# A nanobody against an SCP2 domain-containing protein

The target is an SCP2 domain-containing protein from Chloroflexota, or possibly one domain of it: MADIVPYLERIRAHFELPETREAFRGFARTIQFIITDLRRNFVLSIAQDGSATLTEETLPQPDITFTTSSDTLAGILDGTVNPQLALITRKLKVSGKMEDLAKLQKLF

The starting binder is a nanobody of 116 residues: QLQLVESGGGLVQAGGSMRLSCAASGTISTYVVGWHRQAPGKQRELVAKIYKRNINYDDSVKGRFTISRDNTKNTVYLQMNSLKVEDTAVYYCAASGLFSLDWKYWGQGTQVTVSS

Computed backbone of the complex, before any changes:
């Protein structure tokens, strides 16, 4: 089991970069991470101004949901796990609009 | 839209080496990038793919081919050593989004011909 909080914080901290804030300005979305092996859920909330916050909570209707184990998510973020293989083997489930997902890949 | 352009193909003798390049019109570091090939009369096959530090090769090229990337040039390379006649094919560069199972972006291909 990986400690997933530092990994999710790396994603949130990306939004401290001016380039990231500008790229995501106008992209107000909630992204839920369901971490199945830890039984913990996290939400990255991107605001209209391109800032982001990370909270440990569960939302009933997030805009995007990633469902995966701590080890799989850590591996994707470290580049040691291929997200396509994780999708094929059902180690990663993703829901949301395709254009939103395409934009989010920049964070990984 | 991401555009991919292959270069570096040509004629080479068996046992020789060749390096292919795939130049992208934009940032490729967040894509899965693969080299594919299609020999005459055969189906297109994936030869090698790269996502960050995750690299995979088809068994037929392991130890002979090396995929690498230069993110500052938005370019992916295929170094082909110990070439065999059966490596003769059109080689294609392709890219896929991280959350897609389809190769969405393709180059036009570059011919590699290995003569005995």
């Amino acid at each position: 089991m990986a400690d997933i909080v530092p990994y999710l914080e790396r994603i949130r901290a990306h939004f401290e970069l001016p380039e990231t804030r500008e790229a995501f300005r106008g992209f107000a979305r909630t992204i839920q991470f369901i971490i199945t092996d830890l039984r913990r859920n996290f939400v990255l909330s991107i605001a209209q101004d391109g800032s982001a916050t990370l909270t440990e909570e569960t939302l009933p209707q997030p805009d995007i949901t990633f469902t995966t184990s701590s080890d799989t998510l850590a591996g994707i973020l470290d580049g040691t796990v291929n997200p396509q293989l994780a999708l094929i083997t059902r180690k990663l489930k993703v829901s949301g609009k395709m254009e939103d997902l395409a934009k989010l890949q920049k964070l990984f | 839209q991401l555009q991919l352009v292959e270069s570096g193909g040509g004629l080479v003798q068996a046992g020789g080496s060749m390096r292919l390049s795939c130049a992208a019109s934009g940032t490729i570091s967040t894509y899965v990038v693969g080299w594919h090939r299609q020999a005459p009369g055969k189906q297109r096959e994936l030869v090698a793919k790269i996502y960050k530090r995750n690299i995979n090769y088809d068994d037929s090229v392991k130890g002979r081919f090396t995929i690498s990337r230069d993110n500052t040039k938005n370019t992916v390379y295929l170094q082909m050593n110990s070439l065999k006649v059966e490596d003769t094919a059109v080689y294609y560069c392709a890219a896929s989004g991280l959350f897609s199972l389809d190769w969405k972006y393709w180059g036009q291909g570059t011919q590699v011909t290995v003569s005995s």

The site on the target includes a loop from Gly79 to Asn82, the helical residues Pro83 and Gln84 that follow it, and a nonpolar patch around Phe66, Leu92, Leu101 and Phe108, bordered by Gln105 and Lys106. Of the nanobody's three binding loops, CDR2 lies along the target loop, CDR3 reaches the nonpolar patch and Gln84, and CDR1 meets Gln84, Gln105 and Lys106. Numbering is sequential along each chain and follows no antibody scheme.

All structures and effects on binding described here are predicted by computation, and none has been measured. Each round makes substitutions in the template, meaning the best design so far.

## CDR1, CDR3 and the aromatic contacts

Round 1 changes threonine 30 to proline in CDR1 and glycine 97 to leucine in CDR3. The pair is predicted to be deleterious. In the starting design, Thr30 rests against target Gln105 and Lys106, while Gly97 only grazes target Gln84 and Gln105. The variant cannot be placed reliably on the target. Both substitutions restrict the backbone and might distort a loop, but neither can be singled out, and the starting design remains the template.

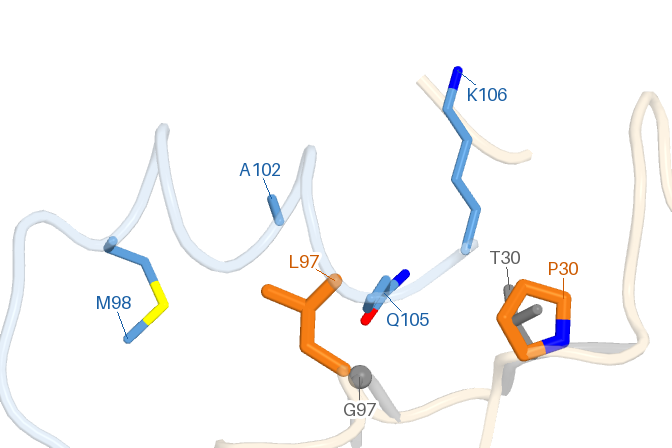
Threonine 30 to proline and glycine 97 to leucine, with old side chains in gray, new ones in orange, and target Met98, Ala102, Gln105 and Lys106 in blue. Throughout, dashed lines are the polar contacts of just the one model drawn; the description keeps to bonds found in a majority of the models.

Round 2 takes tyrosine 51 to tryptophan in CDR2 and phenylalanine 99 to tryptophan in CDR3. The modelled interaction gets stronger. Position 51 gives up a hydrogen bond to the backbone of target Ile76, but its larger ring now touches Ile76, Val81 and Asn82 as well as Gly79 and Pro83. Trp99 keeps the phenylalanine's contacts with target Phe66, Leu92, Leu101, Gln105 and Phe108, adds Pro83, and hydrogen-bonds to the backbone of target Leu101. An indole offers a broad nonpolar face and an NH donor, which plausibly suits this patch. The two contributions cannot be separated here, and both tryptophans enter the template.

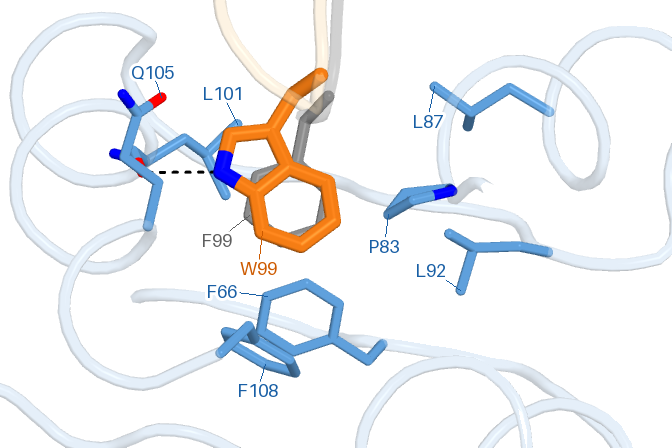
Phenylalanine 99 to tryptophan, among target Phe66, Pro83, Leu87, Leu92, Leu101, Gln105 and Phe108.

Round 3 changes threonine 30 to tyrosine and, in CDR3, serine 100 to threonine. The result is a predicted gain, and both are carried forward. Position 30 retains a backbone hydrogen bond to target Gln105, and the tyrosine adds contact with target Lys106, which the threonine lacks in this template. An aromatic ring can lie favorably along the methylene groups of a lysine. Position 100 makes the same backbone hydrogen bond to target Gln84 before and after.

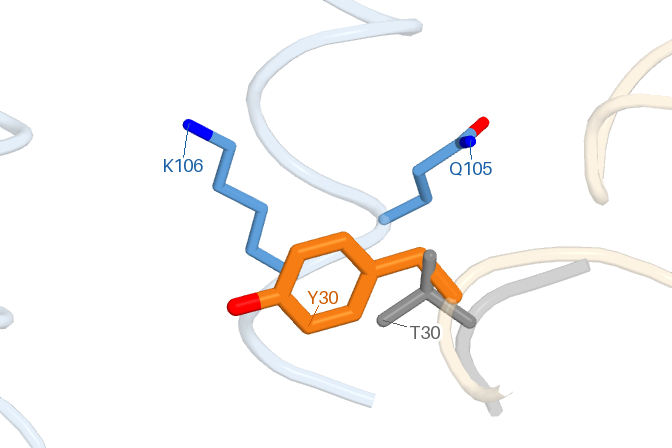
Threonine 30 to tyrosine, beside target Gln105 and Lys106.

Round 4 changes tyrosine 30 to glycine. This variant is predicted to bind more weakly, so Tyr30 stays. The backbone hydrogen bond to target Gln105 survives, but the contact with Lys106 disappears, which suggests that the side chain makes a contribution of its own.

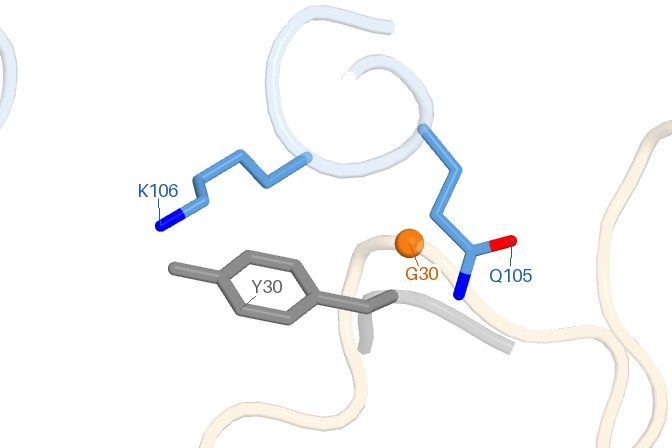
Tyrosine 30 to glycine, beside target Gln105 and Lys106.

## The surface around target Gly79, Gln84 and Gln105

Round 5 combines valine 32 to isoleucine in CDR1 with lysine 52 to proline in CDR2. The predicted loss is large, and the template is unchanged. Either side chain at position 32 lies against target Gln84. Pro52 still touches target Gly79 but lacks the lysine's hydrogen bond to the backbone of target Phe108, and neighboring Trp51 loses contact with target Asn82. The lost contacts point toward the proline, although this round does not isolate it.

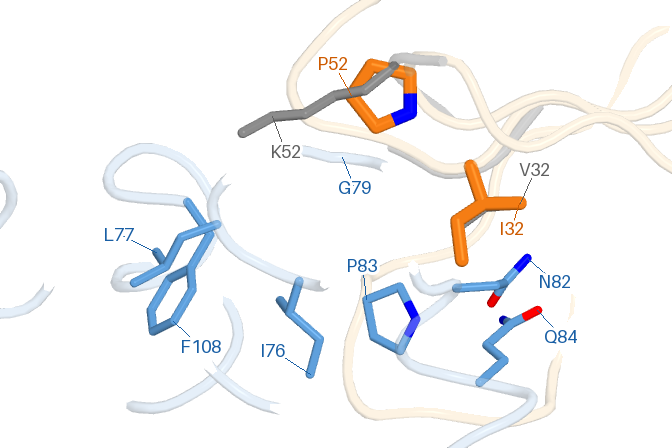
Lysine 52 to proline and valine 32 to isoleucine, with target Ile76, Leu77, Gly79, Asn82, Pro83, Gln84 and Phe108.

In round 6, tyrosine 30 to tryptophan accompanies glycine 97 to lysine. Together they are predicted to be very harmful, and neither is kept. Trp30 reproduces the tyrosine's contacts, while Lys97 preserves a backbone hydrogen bond to target Gln84 and adds contact with Gln105. The contacts therefore do not explain the result. One possibility, consistent with round 1, is that CDR3 needs the small size or flexibility of glycine at position 97.

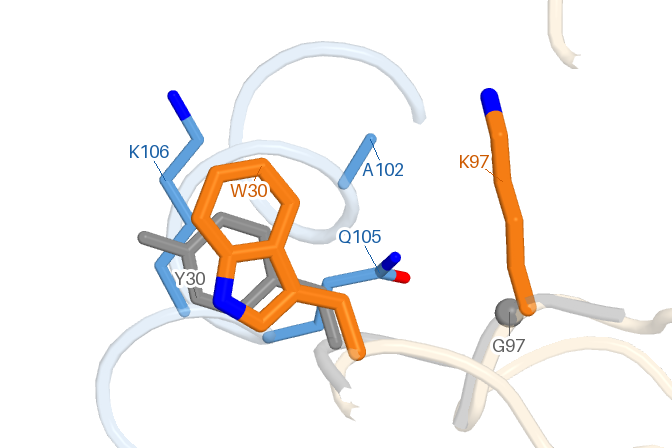
Tyrosine 30 to tryptophan and glycine 97 to lysine, near target Ala102, Gln105 and Lys106.

Round 7 changes tyrosine 31 to arginine in CDR1 and arginine 53 to aspartate in CDR2. The modelled interaction gets much weaker, and the template stands. Tyr31 only brushes target Gln105, whereas Arg53 hydrogen-bonds to the backbone of target Asp78 and pairs backbone to backbone with Gly79. No dependable binding geometry emerges for the variant. An aspartate near target Asp78 could be repelled, but Tyr31 might equally matter for the shape of CDR1.

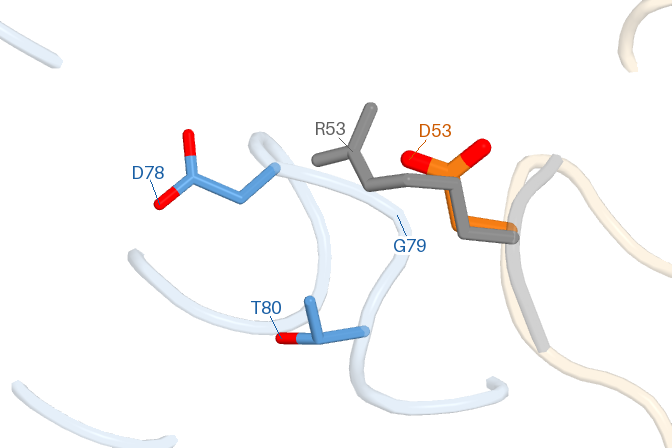
Arginine 53 to aspartate, with the variant overlaid on the template's pose beside target Asp78, Gly79 and Thr80.

## CDR2 along the target loop

Round 8 takes lysine 52 to tryptophan and asparagine 54 to tryptophan, both in CDR2. The variant is predicted to bind far more weakly and is set aside. In the template, Lys52 touches target Gly79 and bonds to the Phe108 backbone, while Asn54 hydrogen-bonds to the backbone of target Thr80 and touches Asn82. The variant's position on the target is uncertain, so its contacts cannot show which tryptophan is responsible.

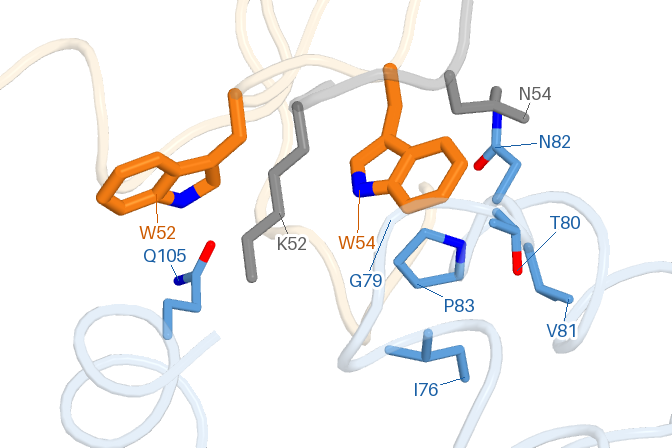
Asparagine 54 to tryptophan and lysine 52 to tryptophan, with target Ile76, Gly79 through Pro83, and Gln105.

Round 9 pairs asparagine 54 to tyrosine with leucine 98 to serine in CDR3. This is predicted to be strongly deleterious, and the template is retained. Asn54 meets target Thr80 and Asn82, and Leu98 lies against target Pro83 and Gln105, but the variant yields no trustworthy complex for comparison. A small polar serine would probably cover that surface poorly, though the tyrosine may also contribute.

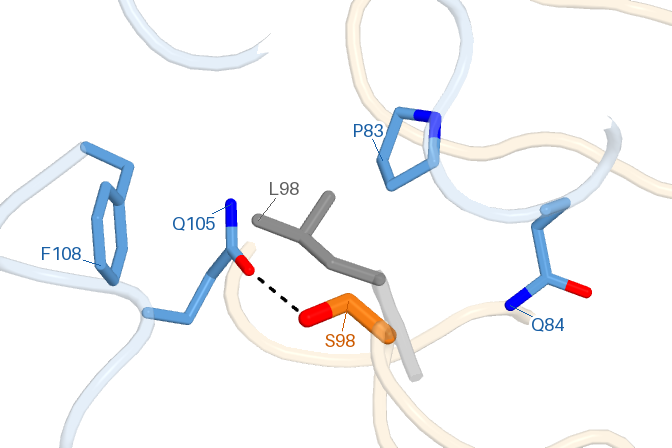
Leucine 98 to serine, near target Pro83, Gln84, Gln105 and Phe108.

Round 10 changes asparagine 54 to tryptophan alone. The substitution is predicted to be beneficial and joins the template. The hydrogen bond to target Thr80 gives way to one between the backbones of Trp54 and target Gly79, and the indole spreads over target Thr80, Asn82 and Leu85. Nearby, Trp51 trades its contacts with target Ile76 and Gly79 for a hydrogen bond to the Val81 backbone. Broader coverage by position 54 is a likely source of the gain. Since round 8 starts from the same template, its loss now points to the replacement of Lys52.

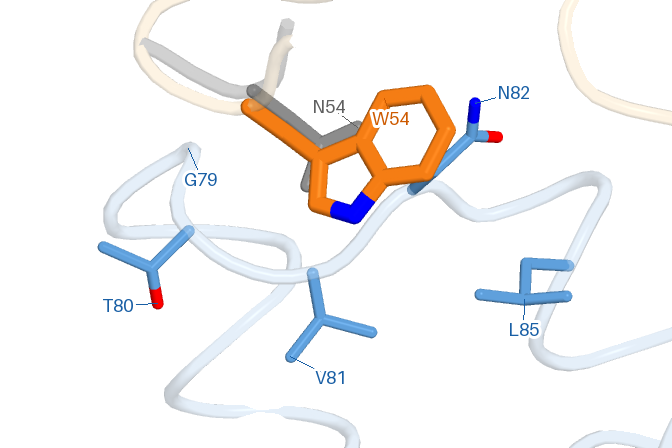
Asparagine 54 to tryptophan, against target Gly79, Thr80, Val81, Asn82 and Leu85.

## The nonpolar patch and target Thr80

Round 11 changes tyrosine 30 to glycine and tryptophan 99 to phenylalanine. A large predicted loss follows, and neither is adopted. Gly30 loses both the contact with target Lys106 and the hydrogen bond to Gln105. Phe99 stays in the nonpolar patch and gains target Leu87, but loses Pro83, Leu92 and the hydrogen bond to the backbone of target Leu101. The glycine alone costs less in round 4, which suggests that the indole matters, although the templates differ.

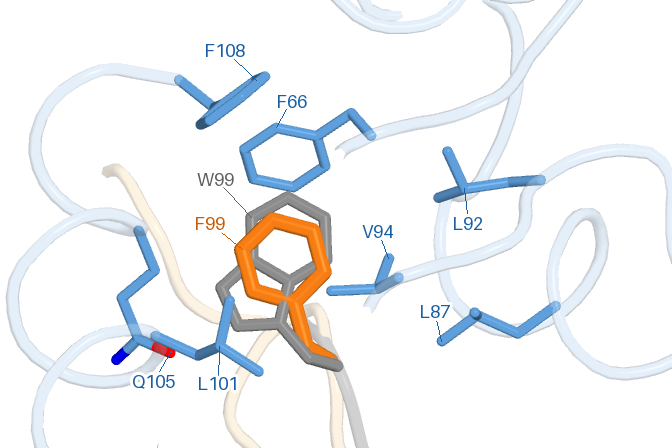
Tryptophan 99 to phenylalanine, among target Phe66, Leu87, Leu92, Val94, Leu101, Gln105 and Phe108.

Round 12 combines valine 32 to isoleucine with arginine 53 to leucine. The variant is predicted to bind more tightly and becomes the template. Ile32 touches target Gln84 as the valine does. Leu53 gives up the hydrogen bond to target Asp78, keeps the backbone pairing with Gly79, and settles against Thr80, whose methyl group may suit a nonpolar neighbor. Elsewhere, Trp99 gains contact with target Val94. Neither substitution can take sole credit, but the acceptance of Ile32 here strengthens the case against Pro52 in round 5.

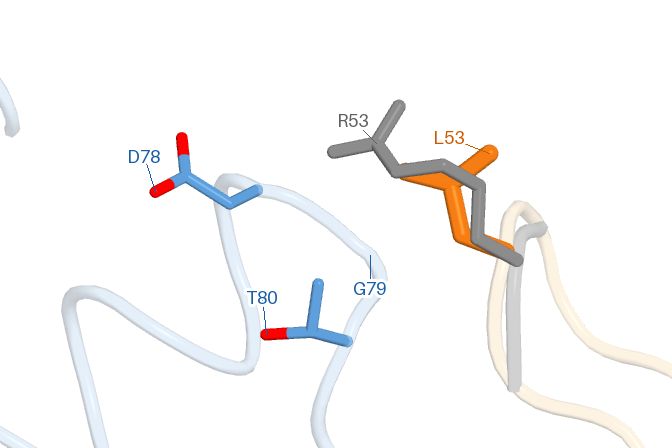
Arginine 53 to leucine, beside target Asp78, Gly79 and Thr80.

Round 13 takes tryptophan 54 to histidine and tryptophan 99 to leucine. The modelled interaction becomes far weaker, so both tryptophans stay. In the template, one covers the target loop and the other sits in the nonpolar patch, whereas the variant has no well-defined placement. Both replacements offer less surface, and a leucine side chain cannot donate a hydrogen bond, so either site or both may suffer.

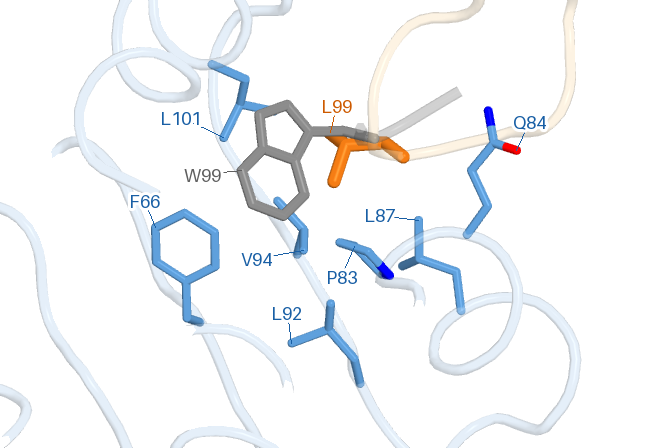
Tryptophan 99 to leucine, with the variant overlaid on the template's pose among target Phe66, Pro83, Gln84, Leu87, Leu92, Val94 and Leu101.

Round 14 changes tryptophan 54 to glycine. This is predicted to be highly harmful and is not carried forward. Glycine has no side chain to cover target Thr80, Asn82 and Leu85, and the complex can no longer be modelled with confidence. Its backbone could in principle still pair with target Gly79, so the loss probably reflects the missing ring, a looser CDR2, or both.

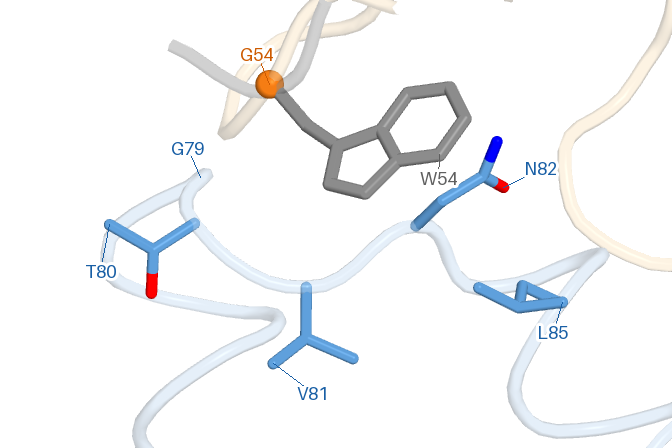
Tryptophan 54 to glycine, with the variant overlaid on the template's pose against target Gly79 through Asn82 and Leu85.

## Between target Gly79 and Phe108

In round 15, lysine 52 to methionine comes with leucine 98 to asparagine. Predicted binding is much weaker, and the template holds. Lys52 spans target Gly79 and Phe108, and Leu98 meets target Pro83 and Gln105, but their replacements cannot be located reliably. Methionine approaches lysine in length without its charged hydrogen-bond donor, while asparagine puts a polar amide where leucine offers hydrocarbon. Either could account for the loss.

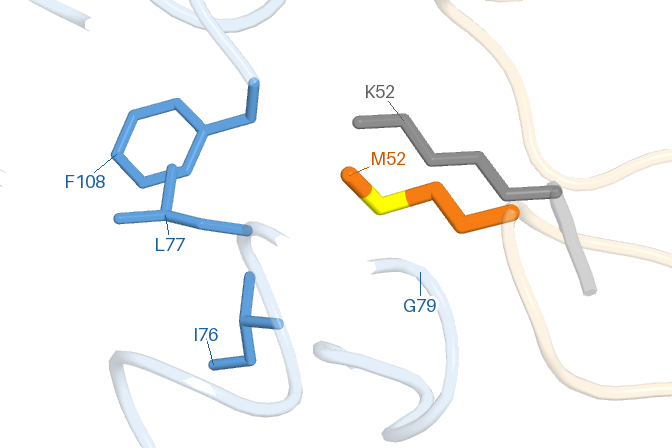
Lysine 52 to methionine, with the variant overlaid on the template's pose near target Ile76, Leu77, Gly79 and Phe108.

Round 16 changes tyrosine 31 to serine and lysine 52 to glutamine. The outcome is a large predicted loss, which leaves the template as it is. Tyr31 has only a glancing contact with target Gln105, while Lys52 bonds to the backbone of target Phe108, and the variant finds no convincing bound arrangement. Phe108 ends the target chain as shown, so a terminal carboxylate might favor lysine over neutral glutamine. That would fit every replacement of Lys52, though none is made alone.

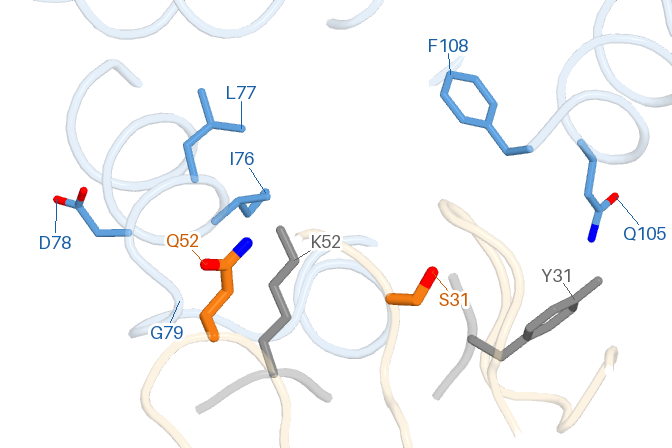
Lysine 52 to glutamine and tyrosine 31 to serine, with target Ile76 through Gly79, Gln105 and Phe108.

## The interface as a whole

The best design overall is the template from round 12: QLQLVESGGGLVQAGGSMRLSCAASGTISYYIVGWHRQAPGKQRELVAKIWKLWINYDDSVKGRFTISRDNTKNTVYLQMNSLKVEDTAVYYCAASGLWTLDWKYWGQGTQVTVSS

It differs from the start by Tyr30, Ile32, Trp51, Leu53, Trp54, Trp99 and Thr100. It is predicted to bind far more tightly than the starting nanobody, and its interface is modelled with confidence.

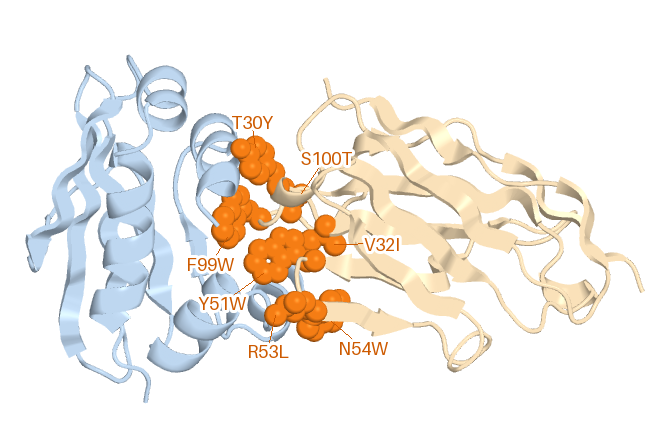
The whole final complex, with the target in pale blue, the binder in pale orange, and side chains that differ from the start as orange spheres.

The predictions favor a binder with large aromatic side chains at two places: Trp99 in the nonpolar patch, where it also bonds to the target backbone, and Trp54 across target Thr80, Asn82 and Leu85. Tyr30 adds a ring against target Lys106. Single substitutions support Trp54 and Tyr30, whereas the evidence for Trp99 comes from pairs, as does the thinner evidence for Trp51, Ile32, Leu53 and Thr100. Around these side chains, the binder's backbone hydrogen-bonds to target Gly79, Gln84 and Gln105.

The predictions also favor keeping lysine at binder position 52, a nonpolar leucine at 98, glycine at 97 and tyrosine at 31, although each is only ever replaced alongside another residue. They argue against shrinking the aromatic side chains at 30, 54 and 99, making position 98 polar, adding bulk at 97, or removing the charged donor at 52.